# Fitting a nanobody to an ABM domain-containing protein

An arginine sits near the middle of this binding site, its long side chain offering both a surface to pack against and a charged tip for hydrogen bonds. It belongs to a largely helical patch on our target, an ABM domain-containing protein from Actinomycetes. Everything said here about structures and binding is computed rather than measured.

Target sequence: MVVFVNKLTLIGAAEDLESRYAKVAEYMRTRPGLVSYVLSRSQKDPSTYYNIAEWTDEESFRAALQEPEFRSRLDRLTGVIKGEPHLTEPVLRYDAAN

Starting nanobody: EVQLQASGGGFVQPGGSLRLSCAASGADLSNYYMGWFRQAPGKEREFVSAISTVKGVRHYYADSVKGRFTISRDNSKNTVYLQMNSLRAEDTATYYCAWWGVDSDGYLYTYWGQGTQVTVSS

Folding the sequences together gives this model.
């Protein structure tokens, strides 16, 4: 289990980020090993977003990111954001699924 | 620093063939993706084909080129080739070589070559 955390600094229009990221997410939902994701916008600093995604393992995450289809959709975010990615290991976890 | 040199573009009649080459310098040959994207005037850049050396050799093709284009590589020359057969007018575009991978923190890095023009017209 790994958690990918990417701090996204907006350098283009916010509506471009949200609409173009939705296209990335459409593809990611089809990838083996994706458990969950959220794209969150900082309430205090609206130019900052966090992409937080949970994956079953690092191998599945890396395979999904390297796929040419993902590369193509991510290309649409060039000039819209700068990313600061971190691949992390969960230390504490709770899921109130009910 | 990775540098990509693309060549082999040109003018060809419909039904004809071309072979594009992309030579990489400064690149690490292990665990990478390398391939081709194309952009026609007024259109967004689109994926064409790729070859991967991550977890064995894998070949990728966009639906629009499957069966007509073949990607291959020559490990001794750090070069990837795109054999384009049965060319059609809609294949007319600037073709860009790209090399990409993911680092240990999940950063997707990409290097682009300069475009080479492919024109398919009678």
């Amino acid at each position: 289990m790994v958690v990918f955390v990417n701090k996204l600094t907006l350098i283009g229009a916010a509506e471009d980020l949200e609409s173009r990221y939705a296209k990335v997410a459409e593809y990611m939902r089809t990838r083996p090993g994706l458990v969950s994701y959220v794209l969150s916008r900082s309430q205090k600093d609206p130019s900052t977003y966090y992409n937080i995604a949970e994956w079953t393992d690092e191998e599945s995450f890396r395979a999904a990111l390297q796929e040419p289809e993902f590369r193509s959709r991510l290309d649409r975010l060039t000039g819209v954001i700068k990313g600061e990615p971190h691949l992390t290991e969960p230390v504490l976890r709770y899921d109130a699924a009910n | 620093e990775v540098q990509l040199q693309a060549s082999g573009g040109g003018f060809v009649q419909p039904g004809g063939s071309l072979r594009l080459s992309c030579a990489a310098s400064g690149a690490d040959l292990s665990n990478y993706y390398m391939g081709w994207f194309r952009q026609a005037p007024g259109k967004e850049r689109e994926f064409v084909s790729a070859i991967s050396t991550v977890k064995g050799v894998r070949h990728y093709y966009a639906d629009s080129v499957k069966g007509r284009f073949t990607i291959s590589r020559d490990n001794s020359k750090n070069t990837v080739y795109l054999q384009m057969n049965s060319l059609r007018a809609e294949d007319t575009a600037t073709y860009y070589c790209a090399w990409w991978g993911v680092d240990s923190d999940g950063y997707l890095y990409t290097y682009w070559g300069q475009g080479t023009q492919v024109t398919v017209s009678s």

Numbering is sequential along each chain, not by an antibody scheme. That arginine is the target's Arg71, and the nanobody meets it with Phe37 of its framework and Trp100, Leu108 and Thr110 of its CDR3 loop. Nearby, the target's Pro68 lies against the binder's Tyr33, Phe47, Tyr60 and Trp100.

All mutations are in the binder. Each variant is built on, and compared with, the template: the best design up to that point.

## Tyrosine 107 to glutamate, tyrosine 109 to isoleucine

What happens when CDR3 gives up two aromatic rings? The variant is superior by the score and becomes the template. Glu107 rests against the target's Pro85, as the tyrosine did, and position 109 has no stable contact in either form. Binder Val102 gains packing against the target's Arg62. Pro85 apparently needs no aromatic partner, but neither mutation can be credited alone.

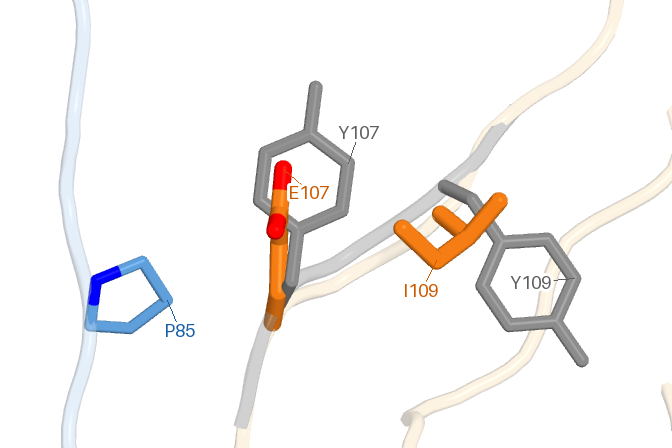
Tyrosine 107 to glutamate and tyrosine 109 to isoleucine near the target's Pro85, with old side chains gray, new ones orange and target residues blue. These views use one predicted model apiece and draw its polar contacts as dashes; the text goes by what most predictions agree on, which may be fewer bonds.

## Alanine 50 to leucine, valine 102 to leucine, serine 104 to tyrosine, aspartate 105 to asparagine

Can CDR2 and CDR3 take on more bulk? By the score, this variant is far inferior, and no reliable binding arrangement emerges. In the template, Ala50 grazes the target's Pro68, while Val102 fits against its Arg62, Leu65 and Gln66. Larger side chains may crowd these spots, though the cause cannot be singled out.

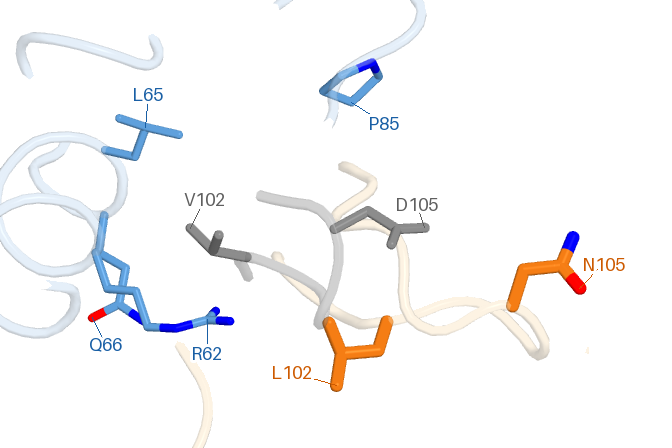
Valine 102 to leucine and aspartate 105 to asparagine, overlaid on the template's pose by the target's Arg62, Leu65, Gln66 and Pro85.

## Tyrosine 33 to glutamate, aspartate 105 to asparagine, glycine 106 to leucine, leucine 108 to valine

How does one CDR1 mutation combine with three in CDR3? The score is about level, so the template stays. Glu33 hydrogen-bonds to the target's Gln66 but lacks the tyrosine's contact with Pro68. Asn105 loses the backbone hydrogen bond to the target's Leu87. Leu106 packs against target residues Glu58, Phe61, Arg62 and Leu87, which glycine scarcely reached or missed, and Val108 trades the target's Arg71 for Leu65. Gains and losses plausibly cancel.

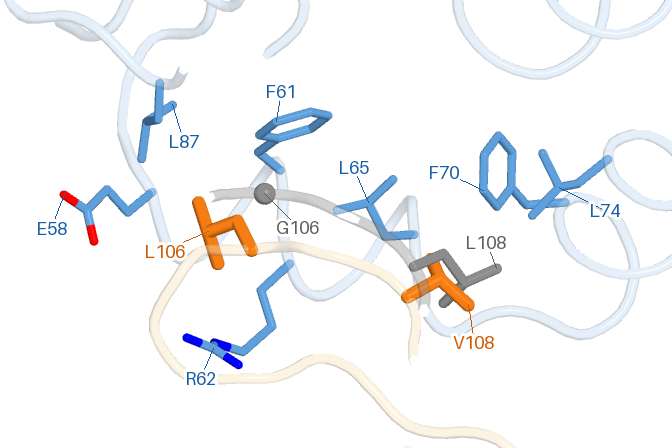
Leucine 108 to valine and glycine 106 to leucine among the target's Phe61, Arg62, Leu65, Phe70, Leu74 and Leu87.

## Valine 54 to arginine, leucine 108 to phenylalanine

Do a charge in CDR2 and a ring in CDR3 help? The result is inferior by the score. Arg54 finds no steady partner, and Phe108 meets the same target residues as leucine: Phe70, Arg71 and Leu74. Binder Val102 loses packing against the target's Arg62 and Gln66, and binder Lys55 loses its salt bridge to target Glu59. The extra bulk may disturb the loops without adding partners.

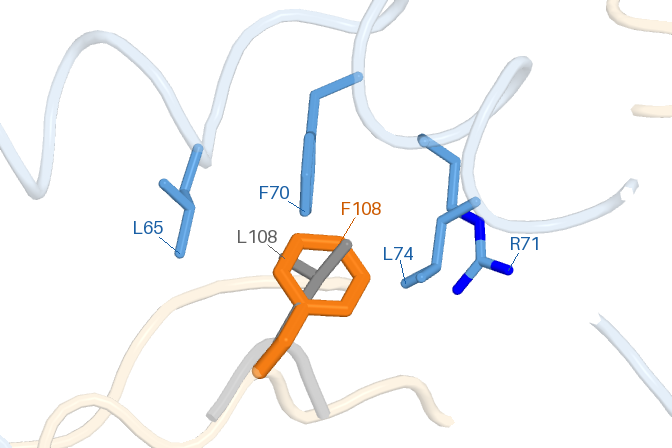
Leucine 108 to phenylalanine beside the target's Leu65, Phe70, Arg71 and Leu74.

## Tyrosine 33 to valine, valine 102 to leucine, glutamate 107 to threonine, leucine 108 to glutamine

How does this mix of size and polarity changes fare? It proves inferior by the score. Val33 keeps the target's Gln66 but misses Pro68, and Leu102 packs as before but loses its backbone hydrogen bond to target Arg62. Thr107 still touches target Pro85. Gln108 retains only the target's Leu74, letting go of Phe70 and Arg71, which suggests that a polar amide suits this oily patch poorly.

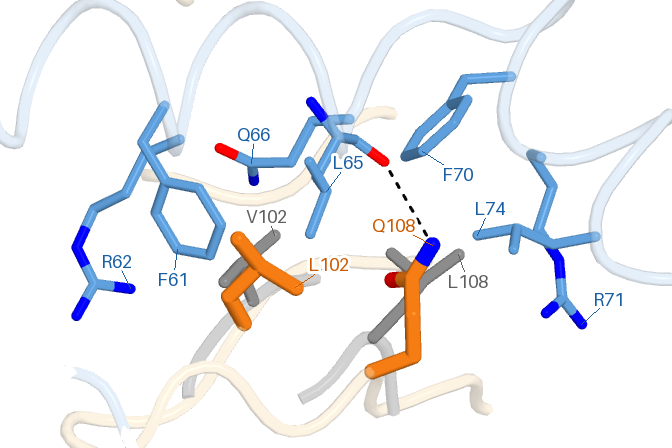
Valine 102 to leucine and leucine 108 to glutamine near the target's Arg62, Leu65, Gln66, Phe70, Arg71 and Leu74.

## Serine 104 to tyrosine, leucine 108 to valine

What if one CDR3 side chain grows while another shrinks? The score hardly moves, and the template is kept. Where serine only brushed the target, Tyr104 makes a backbone hydrogen bond to its Arg62, although binder Val102 stops packing there. Val108 again covers the target's Leu65, Phe70 and Leu74, so a smaller hydrophobic residue seems tolerable.

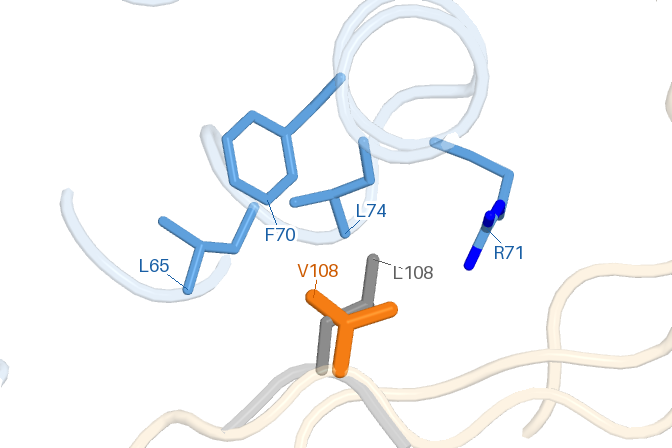
Leucine 108 to valine beside the target's Leu65, Phe70, Arg71 and Leu74.

## Alanine 50 to valine, valine 102 to isoleucine, aspartate 103 to histidine, leucine 108 to isoleucine

Are three conservative swaps and a histidine easy to absorb? This variant is far inferior by the score, with no trustworthy pose. In the template, Val102 and Asp103 both make backbone hydrogen bonds to the target's Arg62, and reshaping them together may upset that fit. Position 50 is also enlarged again, another possible cause.

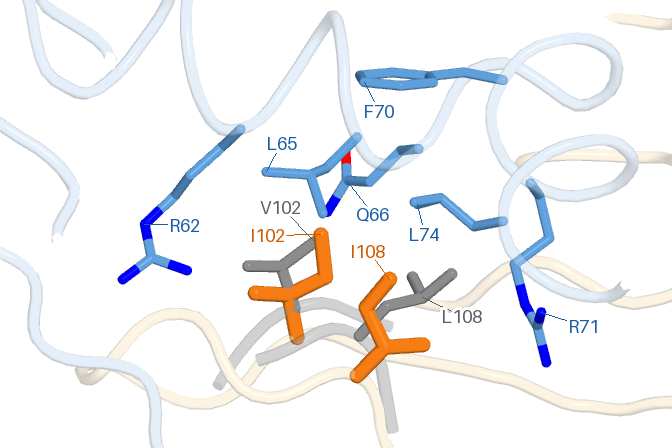
Valine 102 to isoleucine and leucine 108 to isoleucine with the target's Arg62, Leu65, Gln66, Phe70, Arg71 and Leu74.

## Tryptophan 100 to tyrosine, serine 104 to valine

Can one aromatic stand in for another, with a valine further along CDR3? The score marks the pair as far inferior, and the complex cannot be placed with confidence. Trp100 lies against the target's Pro68 and Arg71 while hydrogen-bonding to the backbone of Gln66. Tyrosine probably cannot reproduce that geometry. Since Ser104 makes so little contact, the tryptophan's loss is the likelier cause.

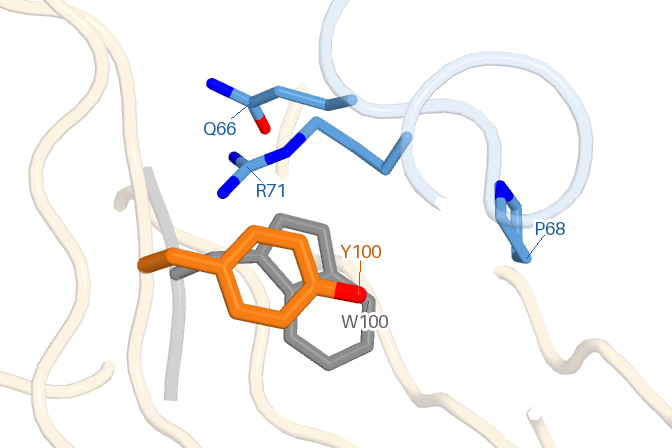
Tryptophan 100 to tyrosine by the target's Gln66, Pro68 and Arg71.

## Asparagine 31 to lysine, valine 54 to proline, valine 57 to proline, serine 104 to aspartate

What comes of mutating all three CDRs at once? The variant is superior by the score and takes over as template. The contacts do not explain why. Lys31, Pro54 and Pro57 have no stable target partners, and Asp104, like serine, only skims the target's Arg62 and Leu87. Binder Lys55 even loses its salt bridge. The prolines may stiffen CDR2, and the aspartate may benefit from the arginine's positive charge.

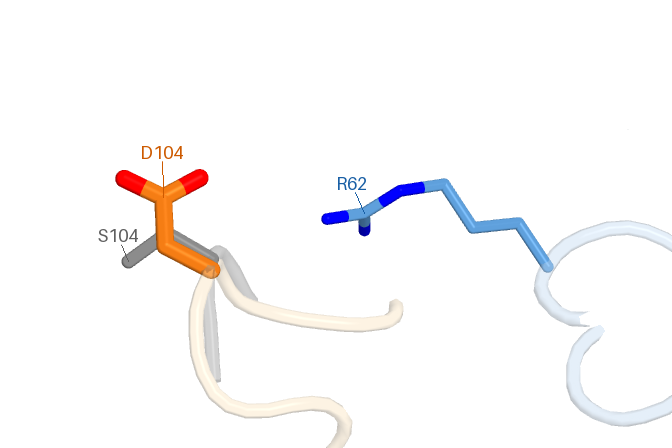
Serine 104 to aspartate near the target's Arg62.

## Proline 57 to valine, glutamate 107 to tyrosine

Does it matter if these two positions revert? It does: the variant is inferior by the score. Position 57 stays off the target, Tyr107 touches target Pro85 just as glutamate does, and binder Val102 regains packing on target Gln66. The contacts offer no reason for the decline, but at least one of Pro57 and Glu107 appears useful.

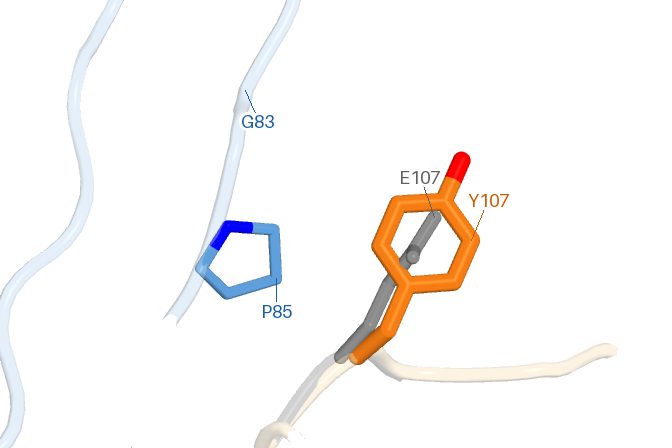
Glutamate 107 to tyrosine near the target's Gly83 and Pro85.

## Tyrosine 33 to phenylalanine, methionine 34 to serine

What do two neighboring CDR1 mutations bring? They yield a design superior by the score, which becomes the template. Phe33 keeps the tyrosine's packing against the target's Gln66 and Pro68, so the hydroxyl looks dispensable. Position 34 has no steady target contact before or after. The gain could come from a more hydrophobic ring or from an indirect effect of Ser34.

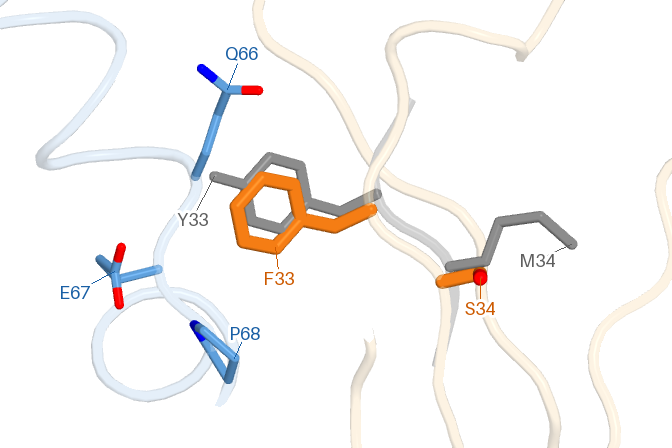
Tyrosine 33 to phenylalanine and methionine 34 to serine by the target's Gln66, Glu67 and Pro68.

## Tryptophan 100 to serine, aspartate 103 to glutamate, aspartate 104 to glutamate, glycine 106 to leucine

How does CDR3 respond to losing a ring and lengthening three side chains? Far inferior is the score's verdict, and no dependable pose is found. Serine cannot cover the target's Pro68 and Arg71 as tryptophan does. Longer acids may also disturb the hold on target Arg62, which in this template includes a salt bridge from Asp104.

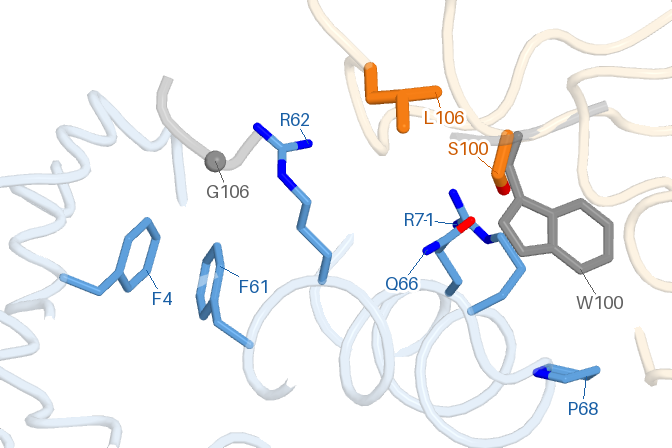
Glycine 106 to leucine and tryptophan 100 to serine, overlaid on the template's pose by the target's Phe61, Arg62, Gln66, Pro68 and Arg71.

## Valine 102 to threonine, glycine 106 to proline, glutamate 107 to isoleucine, leucine 108 to phenylalanine

What follows when a proline and three other mutations enter CDR3? The variant comes out inferior by the score. Ile107 moves from the target's Pro85 to Phe61 and Leu65, and Phe108 spreads onto its Phe4, Leu65 and Pro85. However, Thr102 keeps only target Gln66, Pro106 has no stable contact, and the backbone hydrogen bonds to target Arg62 and Leu87 disappear. The loop seems to rearrange, with new packing failing to repay the lost bonds.

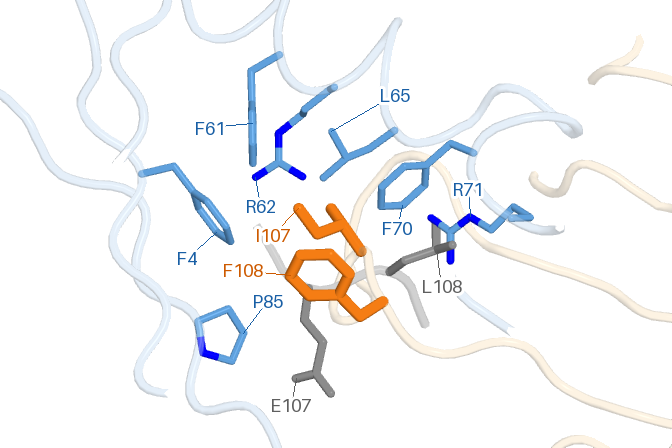
Leucine 108 to phenylalanine and glutamate 107 to isoleucine among the target's Phe4, Phe61, Leu65, Phe70, Arg71 and Pro85.

## Proline 54 to valine, glutamate 107 to tyrosine

And if the other proline reverts along with position 107? By the score, this too is inferior. Position 54 has no steady contact either way, and position 107 stays on the target's Pro85, leaving the drop unexplained. Both double reversions restore Tyr107, which points toward glutamate as the preferred residue, although the prolines could matter as well.

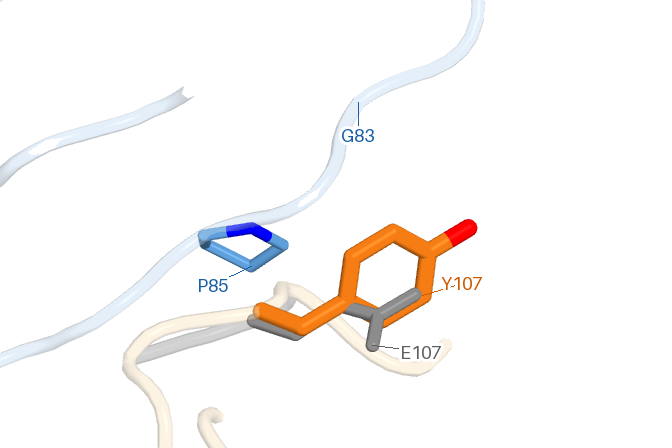
Glutamate 107 to tyrosine beside the target's Gly83 and Pro85.

## Arginine 58 to glycine, leucine 108 to isoleucine

What is the effect of removing a CDR2 side chain and swapping leucine for its isomer? The design is far inferior by the score. Gly58 forfeits arginine's salt bridge to the target's Glu67, and binder Tyr60 loses its hydrogen bond to the same residue. Binder Phe33 and Ala50 come off target Pro68. Ile108 shifts from the target's Phe70, Arg71 and Leu74 to Phe4, Leu65 and Pro85. Either mutation might start this apparent slippage.

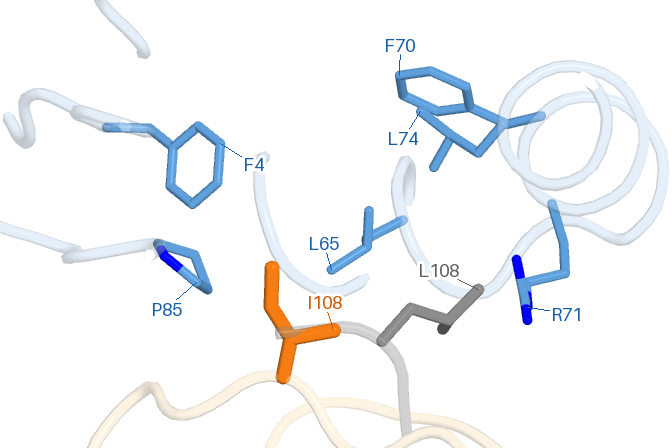
Leucine 108 to isoleucine among the target's Phe4, Leu65, Phe70, Arg71, Leu74 and Pro85.

## Tryptophan 100 to leucine, valine 102 to alanine, aspartate 103 to serine, leucine 108 to phenylalanine

Can one larger CDR3 residue offset three smaller ones? The score rates this variant far inferior, and its placement is uncertain. Leucine lacks the ring nitrogen that lets Trp100 hydrogen-bond to the target's Gln66, and alanine offers target Leu65 less surface than valine. Too much central support is probably removed at once.

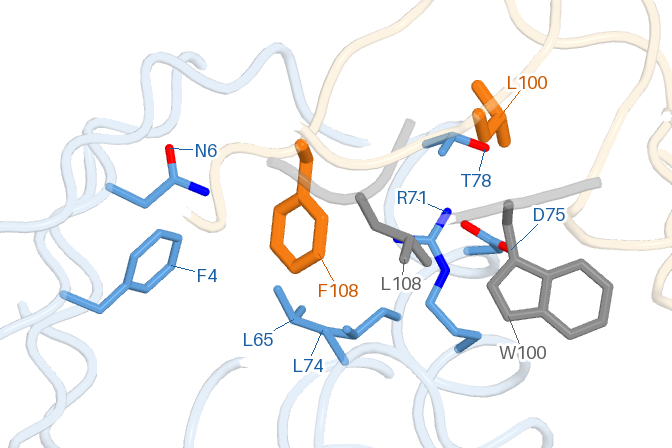
Leucine 108 to phenylalanine and tryptophan 100 to leucine near the target's Phe4, Leu65, Arg71, Leu74 and Asp75.

## What this target wants

The best design is the template that gained Phe33 and Ser34. It also carries Lys31, Pro54, Pro57, Asp104, Glu107 and Ile109. It is far superior to the start by the score, though its predicted interface is only moderately confident.

Final nanobody: EVQLQASGGGFVQPGGSLRLSCAASGADLSKYFSGWFRQAPGKEREFVSAISTPKGPRHYYADSVKGRFTISRDNSKNTVYLQMNSLRAEDTATYYCAWWGVDDDGELITYWGQGTQVTVSS

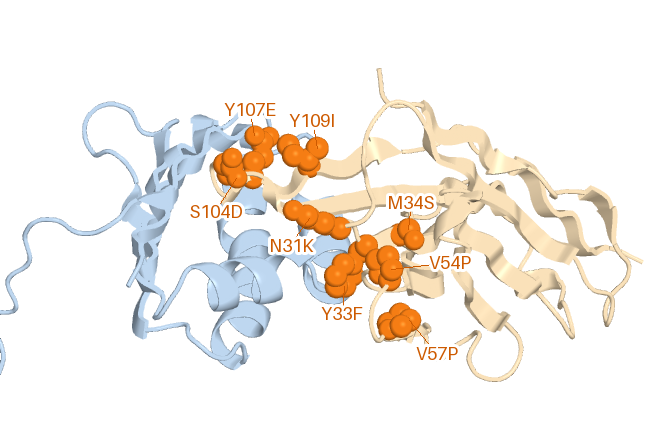
The whole final complex, with the target pale blue, the binder pale orange and side chains that differ from the start as orange spheres.

The predictions favor a binder that surrounds the target's Pro68 and Arg71 with aromatic rings: Phe33, Phe37, Phe47, Tyr60 and especially Trp100. They favor compact Val102 against target Leu65 and Gln66, and an aliphatic residue at 108, leucine or possibly valine, against target Phe70 and Leu74.

Around this core, the modelled interface pairs opposite charges: binder Arg58 with target Glu67, binder Asp104 with target Arg62, and binder Glu44 and Arg45 with target Arg76 and Asp75. CDR3 also keeps its backbone hydrogen bonds to the target's Arg62 and Leu87. Glutamate at 107 and prolines at 54 and 57 accompany better scores, for reasons the contacts leave open.

The predictions discourage replacing Trp100 or Val102, enlarging Ala50, removing Arg58, or putting glutamine, phenylalanine or isoleucine at 108. Because every variant combines mutations, each of these preferences remains an inference.